A binder for this site on a Bacillota phosphoesterase had to cover a chemically mixed surface, where strands, loops and helices place nonpolar side chains among charged groups and exposed backbone. Any polar group it covered would give up water and need a new partner. The starting design was a helical minibinder of 72 residues. The structures and binding effects described here, however plausible, are only predictions, with no measurement behind them.

Target sequence: MSAEIIIASDSHGRSDVLHQLQKAYPEADLFLHCGDLEDSPTKFPGWVFVRGNNDWEPDMPEDRVLKIMNHKIYVCHSHRLPYRDKDKALAVRALENGCDIAIYGHTHVSKIERVNGVLEINPGSLLFPRDGNPPSYARLIFHDDGQTEAEIIFEPDWPFQESREDKKKNRGWNWFW

Starting binder sequence: MPLTSAEVRERLREAMRAYAAEIKRLEDQDEIQAKIEEWWTEEAQRLLEQVGDARLYKEASRFVRAFERIRQ

In silico complex, binder last:
């Protein structure tokens, strides 16, 4: 049995994309947001959240451990990890929790890499990447043959279109004044 | 004693049935959405977090998607 996880992060109030992702992936097993939602998580039933450094809701957990198939996934925003060697610190956290996968956010830089045997995924930012790439999210797929696939999906390749009004709101349109 | 995945599944399904019955009596889209949000917040997340089982998350997501038309 295969499984699919849709991973987003650092949306900073660009919250309509979360609903569009649910529409685009009707067969996904889990919708996971790695923090800095800056909106009420109760508006997004079906999404699982961790707290980012800009989130104010008291009930958002700092981290989570999730089980799926034969994998365990550690999830945190990572804002409490050191900036230098964050990848190594995250791998330590994952291994301490018996996890083979770690998913994080905060940096606004999409990344997939293996660190000390842990598959680490940052989906990037849904709003404002800091590395020159477009906004992004990630897909994580566990295949029946035991293969794990992860990919970053950048905004030009998103399976949905924003309305003209949402594009104006989300891109900070230059006013002709 | 912590609940098993089977016990969480049963409680989750009981809550889904109760909320589905309430939602079916509503016609106002904002009220329906509020009821889905209430179910997710008050019932589903607390149950799902006890076991962290992705199959149970998928069941909950299917319930949410069944009423997705409210947002369209």
């Amino acid at each position: 049995m295969s499984a699919e996880i849709i991973i987003a992060s650092d949306s900073h109030g660009r919250s309509d994309v979360l609903h569009q992702l649910q529409k685009a992936y009707p067969e996904a097993d889990l919708f996971l947001h790695c923090g800095d939602l800056e909106d009420s998580p109760t508006k997004f039933p079906g999404w699982v959240f961790v707290r980012g450094n800009n989130d104010w809701e008291p009930d958002m957990p700092e981290d989570r451990v999730l089980k799926i198939m034969n994998h365990k996934i550690y999830v945190c925003h990572s804002h409490r990890l050191p900036y230098r060697d964050k990848d190594k610190a995250l791998a330590v956290r994952a291994l301490e929790n018996g996890c083979d996968i770690a998913i994080y956010g905060h940096t606004h830089v999409s990344k997939i890499e293996r660190v000390n045997g842990v598959l680490e995924i940052n989906p990037g930012s849904l709003l404002f990447p800091r590395d020159g790439n477009p906004p992004s999210y990630a897909r994580l797929i566990f295949h029946d043959d035991g293969q794990t696939e992860a990919e970053i999906i950048f905004e030009p390749d998103w399976p949905f279109q924003e309305s003209r009004e949402d594009k104006k709101k989300n891109r900070g349109w230059n006013w002709f004044w | 004693m912590p609940l098993t995945s089977a016990e969480v599944r049963e409680r989750l399904r009981e809550a889904m049935r109760a909320y589905a019955a309430e939602i079916k009596r509503l016609e106002d889209q904002d009220e329906i959405q509020a009821k889905i949000e209430e179910w997710w917040t008050e019932e589903a997340q607390r149950l799902l977090e006890q076991v962290g089982d992705a199959r149970l998350y998928k069941e909950a997501s299917r319930f949410v998607r069944a009423f997705e038309r409210i947002r369209q």

Each step mutated the best binder so far, called the reference, and was compared with it.

## Step 1: position 45

The mutation p.Gln45Leu replaced a glutamine in the binder's second helix that only grazed target Trp47. The predicted outcome for binding was an improvement, and the variant became the reference. Leu45 made no lasting contact with the target, so the interface did not explain the gain. Leucine may have stabilized the binder's own helices.

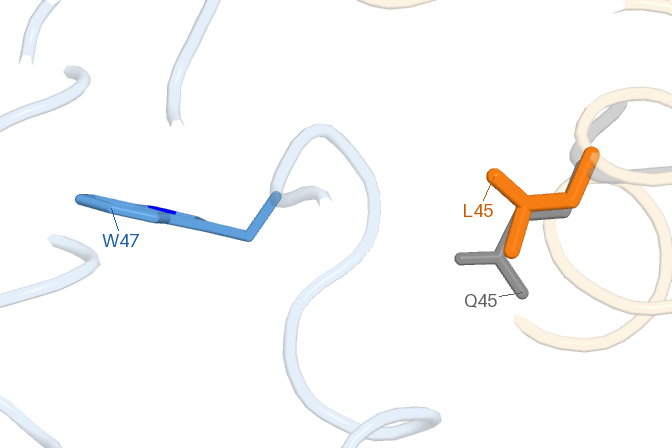
The p.Gln45Leu mutation near target Trp47, with the old side chain in gray, the new one in orange and target residues in blue. Only one of the repeated predictions is pictured each time, with dashes for its possible hydrogen bonds; a bond that most other predictions lack is treated as absent in the text.

## Step 2: position 52

Binder Gly52, in the loop between the second and third helices, formed a backbone-to-backbone hydrogen bond with target Lys67. With p.Gly52Ser applied, predicted binding was greatly reduced, and the reference stood. The variant could not be placed reliably on the target. Glycine can adopt backbone angles that strain other residues, and this loop may have depended on that freedom.

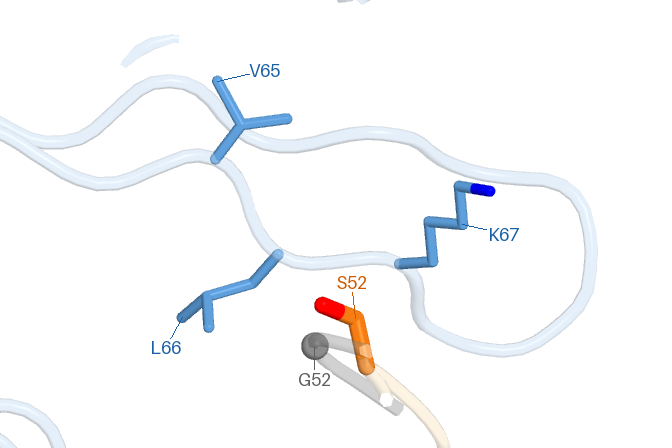
The p.Gly52Ser mutation beside target Val65, Leu66 and Lys67.

## Step 3: position 52

The same glycine, with its backbone bond to target Lys67, was changed by p.Gly52Ala. This variant's computed affinity decreased, and glycine was retained. Ala52 kept the hydrogen bond, but binder Tyr57 lost its contact with target Leu66. Even a methyl group apparently disturbed the loop enough to shift the neighbouring helix.

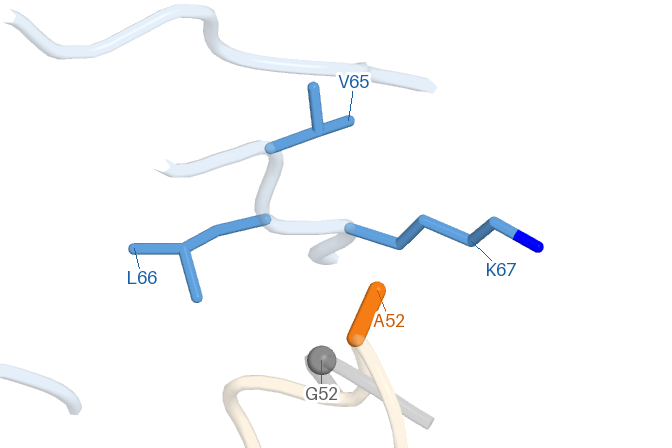
The p.Gly52Ala mutation beside target Val65, Leu66 and Lys67.

## Step 4: positions 49, 53 and 71

This step combined p.Glu49Asp, p.Asp53Glu and p.Arg71Lys. In the second helix, Glu49 lay against target Arg64 and formed a salt bridge with it. Loop residue Asp53 rested on target Lys67, and Arg71, in the third helix, brushed target His19. Binding was expected to decrease relative to the reference, and the set was dropped.

Asp49 kept the salt bridge but not the packing, Glu53 still rested on Lys67, and Lys71 had no lasting contact. Binder Trp40 gained a hydrogen bond to the backbone of target Trp47. All charges were conserved, so altered side-chain reach or shape may have mattered, but no single mutation could be blamed.

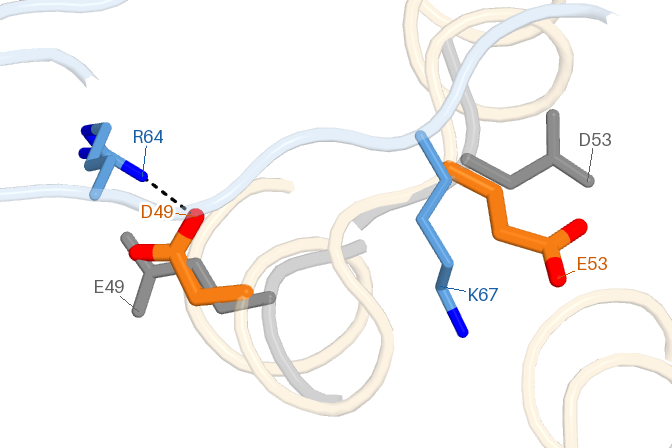
The p.Glu49Asp and p.Asp53Glu mutations with target Arg64 and Lys67.

## Step 5: position 54

The mutation p.Ala54Thr altered a residue at the start of the third helix that sat against target Leu30 and Ile68 and shared a backbone hydrogen bond with target Lys67. The result was likely a much poorer binder than the reference and was discarded. No dependable bound arrangement emerged. A plausible cause was the hydroxyl, which would have to shed water among nonpolar side chains.

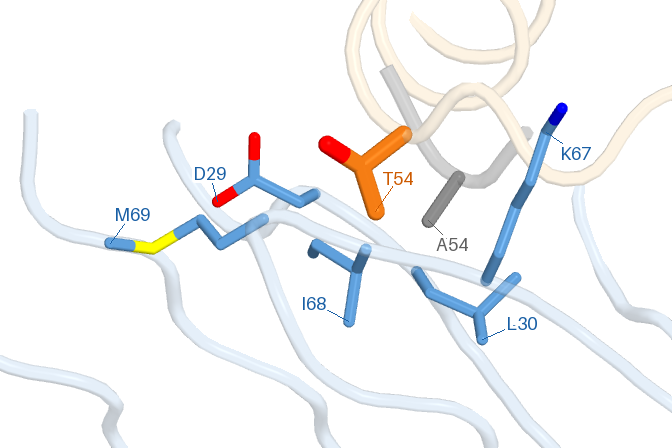
The p.Ala54Thr variant overlaid on the reference pose, with target Asp29, Leu30, Lys67, Ile68 and Met69.

## Step 6: positions 49, 53 and 61

Here p.Glu49Asp and p.Asp53Glu were joined by p.Ser61Phe. Glu49 packed and paired with target Arg64, Asp53 rested on target Lys67, and Ser61, in the third helix, hydrogen-bonded to the backbone of target Gly46. The modelled outcome was an improvement in binding, and all three mutations were carried forward.

Phe61 settled against target Gln22, Phe31, Pro45 and Gly46. Asp49 held the salt bridge, while Glu53 only skimmed Lys67. Binder Val51 gained a backbone hydrogen bond to Lys67, and binder Lys58 lost one with target Asp29. Since the acidic swaps also appeared in the weaker step 4 variant, burial of the aromatic ring was the likeliest benefit, though it was never tested alone.

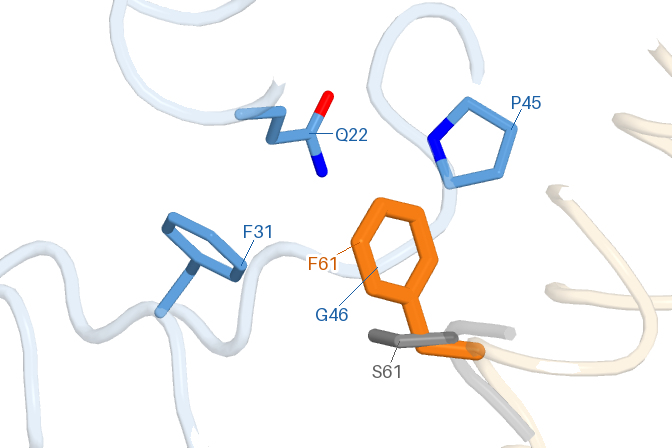
The p.Ser61Phe mutation among target Gln22, Phe31, Pro45 and Gly46.

## Step 7: positions 49, 51 and 54

The mutations were p.Asp49Ser, p.Val51Ile and p.Ala54Ser. Asp49 paired with target Arg64, Val51 at the end of the second helix bonded through its backbone to target Lys67, and Ala54 contacted target Leu30, Ile68 and the Lys67 backbone. With these applied, binding was predicted to be sharply reduced, and none was kept. The complex could not be modelled with confidence. Removing a charge partner and again putting a hydroxyl at position 54 were both plausible causes, inseparable here from any effect of isoleucine.

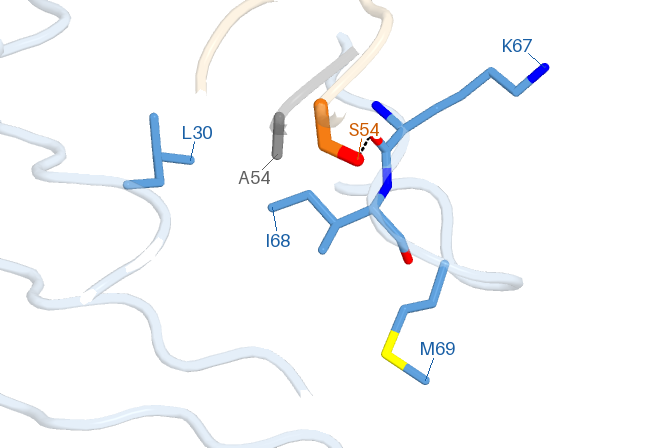
The p.Ala54Ser mutation with target Leu30, Lys67, Ile68 and Met69.

## Step 8: positions 49, 58 and 65

This variant carried p.Asp49Ser, p.Lys58Ser and p.Arg65Lys. Asp49 paired with target Arg64. In the third helix, Lys58 lay along target Glu27, Ala28 and Asp29, hydrogen-bonding to the Glu27 backbone and forming a salt bridge with Asp29. Arg65 rested on target Pro26 and bonded to the backbones of target Gln22 and Pro26. The variant's predicted affinity decreased, leaving the reference unchanged.

Ser49 lost steady contact, Ser58 only packed against Asp29, and Lys65 scarcely reached Pro26. The combined loss of salt bridges and hydrogen bonds probably explained the decline.

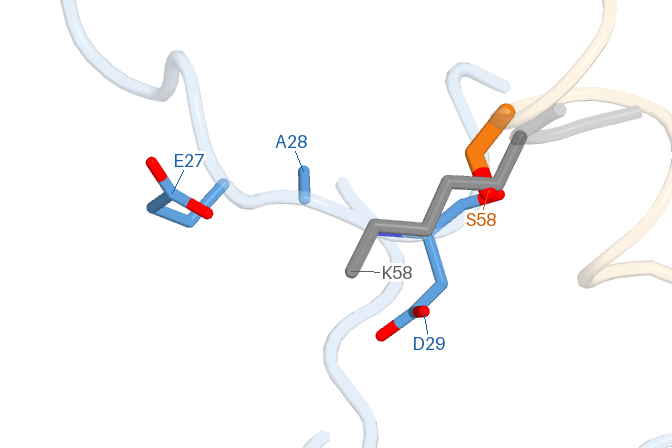
The p.Lys58Ser mutation beside target Glu27, Ala28 and Asp29.

## Step 9: positions 53, 57 and 65

The step introduced p.Glu53Asp, p.Tyr57Lys and p.Arg65Asn. Glu53 skimmed target Lys67, Tyr57 in the third helix covered target Leu30, Val48 and Leu66, and Arg65 engaged target Gln22 and Pro26. Binding was expected to fall far below that of the reference, which stayed in place. No reliable docked structure was obtained. Putting a charge in place of an aromatic ring on a hydrophobic patch was a likely cause, although the shorter side chain at position 65 could also have contributed.

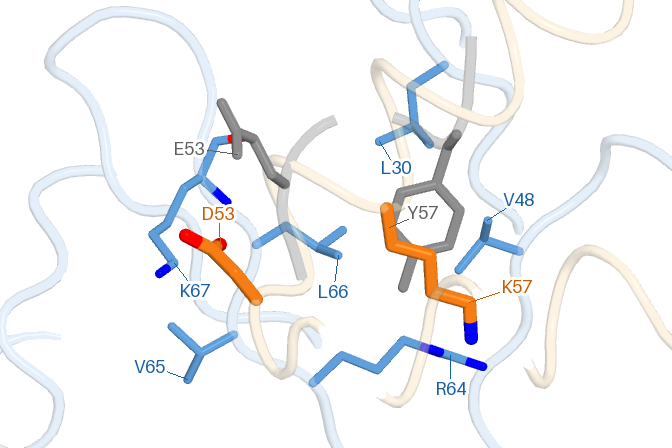
The p.Tyr57Lys and p.Glu53Asp mutations overlaid on the reference pose, with target Leu30, Val48, Arg64, Val65, Leu66 and Lys67.

## Step 10: position 41

The mutation p.Thr41Asn changed a second-helix residue that packed against target Thr42. This gave what was predicted to be a better binder, and it became the reference. Asn41 preserved the packing and added a hydrogen bond to the Thr42 backbone. Its amide apparently reached a polar partner that threonine had left unused.

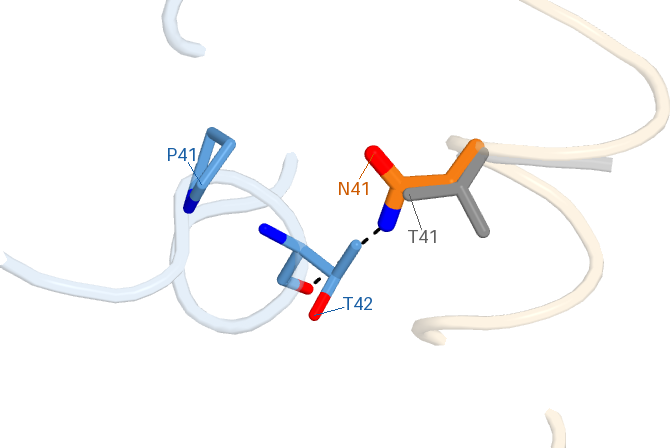
The p.Thr41Asn mutation beside target Pro41 and Thr42.

## Step 11: positions 41, 58 and 65

Next came p.Asn41Glu, p.Lys58Arg and p.Arg65His. Asn41 packed on and bonded to target Thr42, Lys58 ran along target Glu27 to Asp29 and paired with both acids, and Arg65 bonded to the backbones of target Gln22 and Pro26. The computed outcome was a steep decline in binding, and the set was rejected.

Glu41 still touched Thr42, but lost the hydrogen bond and brought its negative charge near target Asp59. Arg58 retained most of lysine's interactions, while His65 had no lasting contact. Repulsion and lost backbone bonds could each have played a part.

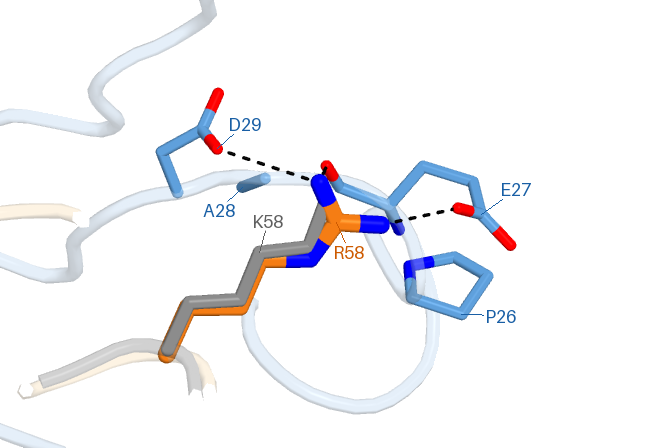
The p.Lys58Arg mutation beside target Pro26, Glu27, Ala28 and Asp29.

## Step 12: position 40

Binder Trp40, in the second helix, lay over target Pro45 and Gly46. With p.Trp40Leu applied, modelled binding was much reduced, so tryptophan stayed. Leu40 reached only Pro45. Although binder Phe61 gained contact with target Val48, binder Glu37 left Pro45, Asn41 lost its bond to target Thr42, and Lys58 stopped packing on target Glu27. The broad indole ring seemed to seat the surrounding interface in a way leucine could not.

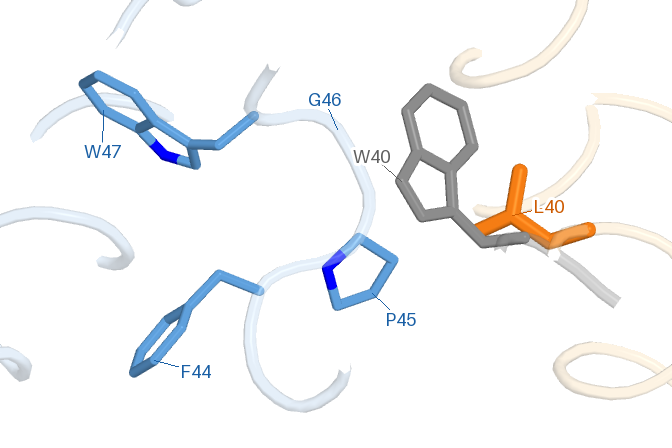
The p.Trp40Leu mutation with target Phe44, Pro45, Gly46 and Trp47.

## Step 13: position 51

The mutation p.Val51Asp replaced a valine that, in the current reference, made only slight contact with target Lys67. The variant's predicted affinity decreased, and it was set aside. Asp51 did form a salt bridge with Lys67, so the contacts alone did not explain the loss. An exposed ion pair often gains little, and aspartate may have suited the binder's helix end less well.

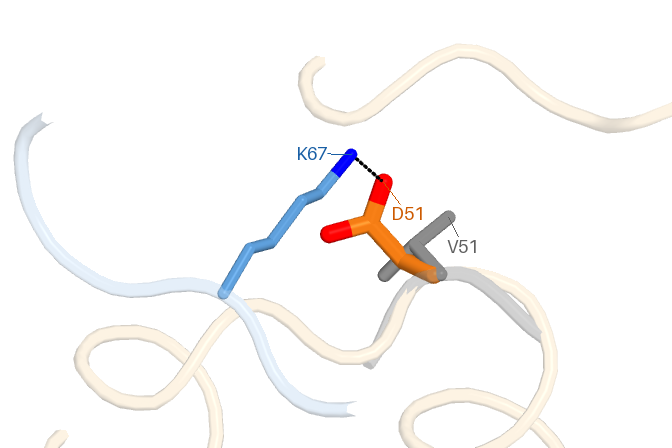
The p.Val51Asp mutation beside target Lys67.

## Step 14: position 54

Ala54, still against target Leu30 and Ile68 and bonded to the backbone of target Lys67, was changed by p.Ala54Val. Binding was expected to increase relative to the reference, and valine was adopted. Val54 kept those contacts and extended its packing to target Ile5, Asp29 and Lys67. Binder Ile36 gained contact with target Pro45, while binder Lys58 lost its packing on target Glu27 and Ala28 and its salt bridge with Glu27. Valine is nearly the same shape as threonine, which suggested that polarity rather than bulk had been the problem in step 5.

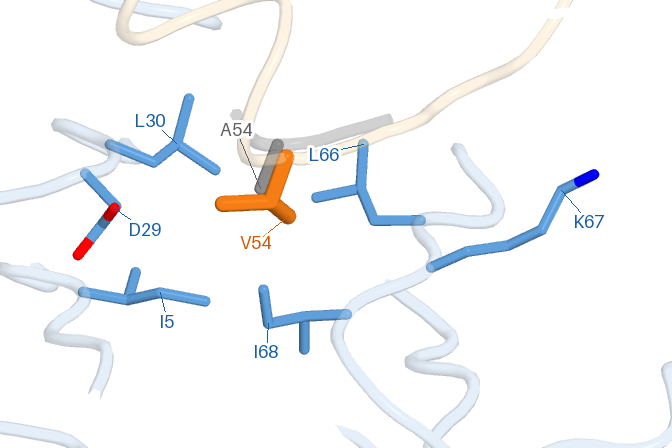
The p.Ala54Val mutation among target Ile5, Asp29, Leu30, Leu66, Lys67 and Ile68.

## Step 15: position 39

The mutation p.Trp39Phe altered a second-helix residue with no lasting target contact. The variant was predicted to bind better than the reference and replaced it. Phe39 also stayed clear of the target, but neighbouring Trp40 gained a hydrogen bond to the backbone of target Trp47. The benefit was probably indirect, perhaps from repacking within the binder.

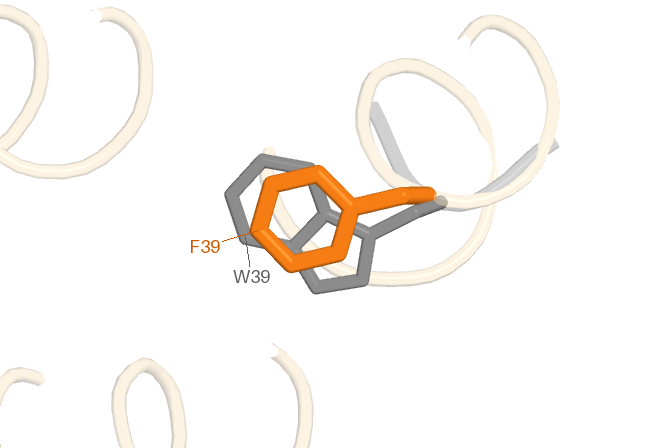
The p.Trp39Phe mutation, with no target residue close enough to be drawn.

## Step 16: position 14

The binder's first helix was changed by p.Glu14Ala, at a residue that did not engage the target. The predicted outcome for binding was essentially no change, and the reference was kept. Ala14 made no steady contact either, consistent with a position outside the interface.

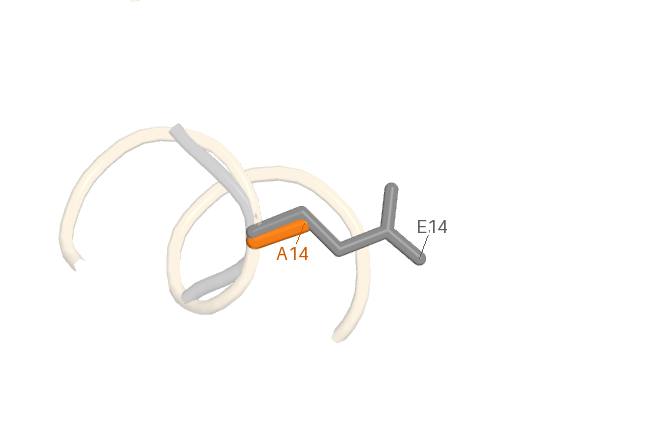
The p.Glu14Ala mutation, with no target residue near enough to be shown.

## Step 17: position 40

The mutation p.Trp40Glu replaced the ring that covered target Pro45 and Gly46 and now bonded to the backbone of target Trp47. With it applied, computed binding was greatly reduced, and the reference stood. Glu40 touched Pro45 and hydrogen-bonded to the Gly46 backbone. Binder Glu53 and Phe61 gained packing on target Lys67 and Val48, respectively, but Glu37 left Pro45 and Asn41 lost target Thr42 altogether. As with leucine, losing the large flat ring appeared to unseat this part of the helix.

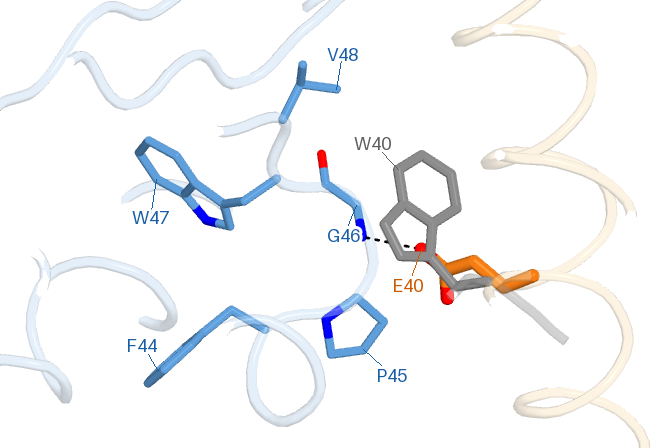
The p.Trp40Glu mutation with target Phe44, Pro45, Gly46, Trp47 and Val48.

## The resulting design

The best design was the step 15 variant, carrying p.Trp39Phe, p.Thr41Asn, p.Gln45Leu, p.Glu49Asp, p.Asp53Glu, p.Ala54Val and p.Ser61Phe. It was predicted to bind far better than the starting design, with a confidently modelled interface.

Final binder sequence: MPLTSAEVRERLREAMRAYAAEIKRLEDQDEIQAKIEEFWNEEALRLLDQVGEVRLYKEAFRFVRAFERIRQ

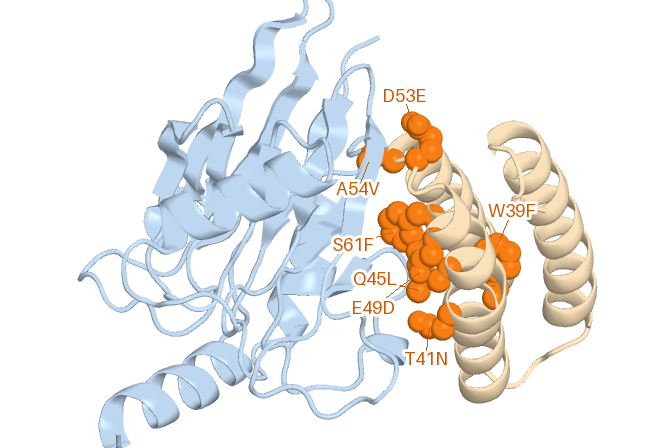
The whole final complex, with the target in pale blue, the binder in pale orange and side chains that differ from the start as orange spheres.

## What the predictions favored

The predictions favored a largely nonpolar centre: binder Trp40 over target Pro45 and Gly46, Val54 against target Leu30 and Ile68, Tyr57 on target Leu30, Val48 and Leu66, and Phe61 beside target Phe31 and Pro45. Glycine was preferred at position 52, where its backbone and that of Val54 bonded to target Lys67.

Around this centre, the favored design paired binder Asn41 with the backbone of target Thr42, an acid at position 49 with target Arg64, Lys58 with target Asp29, and Arg65 with the backbones of target Gln22 and Pro26. Support for positions 49, 57, 58, 61 and 65 came from combined mutations and was less certain. Phe39 and Leu45 were also favored, without steady target contact.

The changes to avoid, on these predictions, were replacing Trp40 with a smaller, nonaromatic residue, adding a side chain at position 52, placing a hydroxyl at position 54, and putting aspartate at position 51 despite the salt bridge it offered.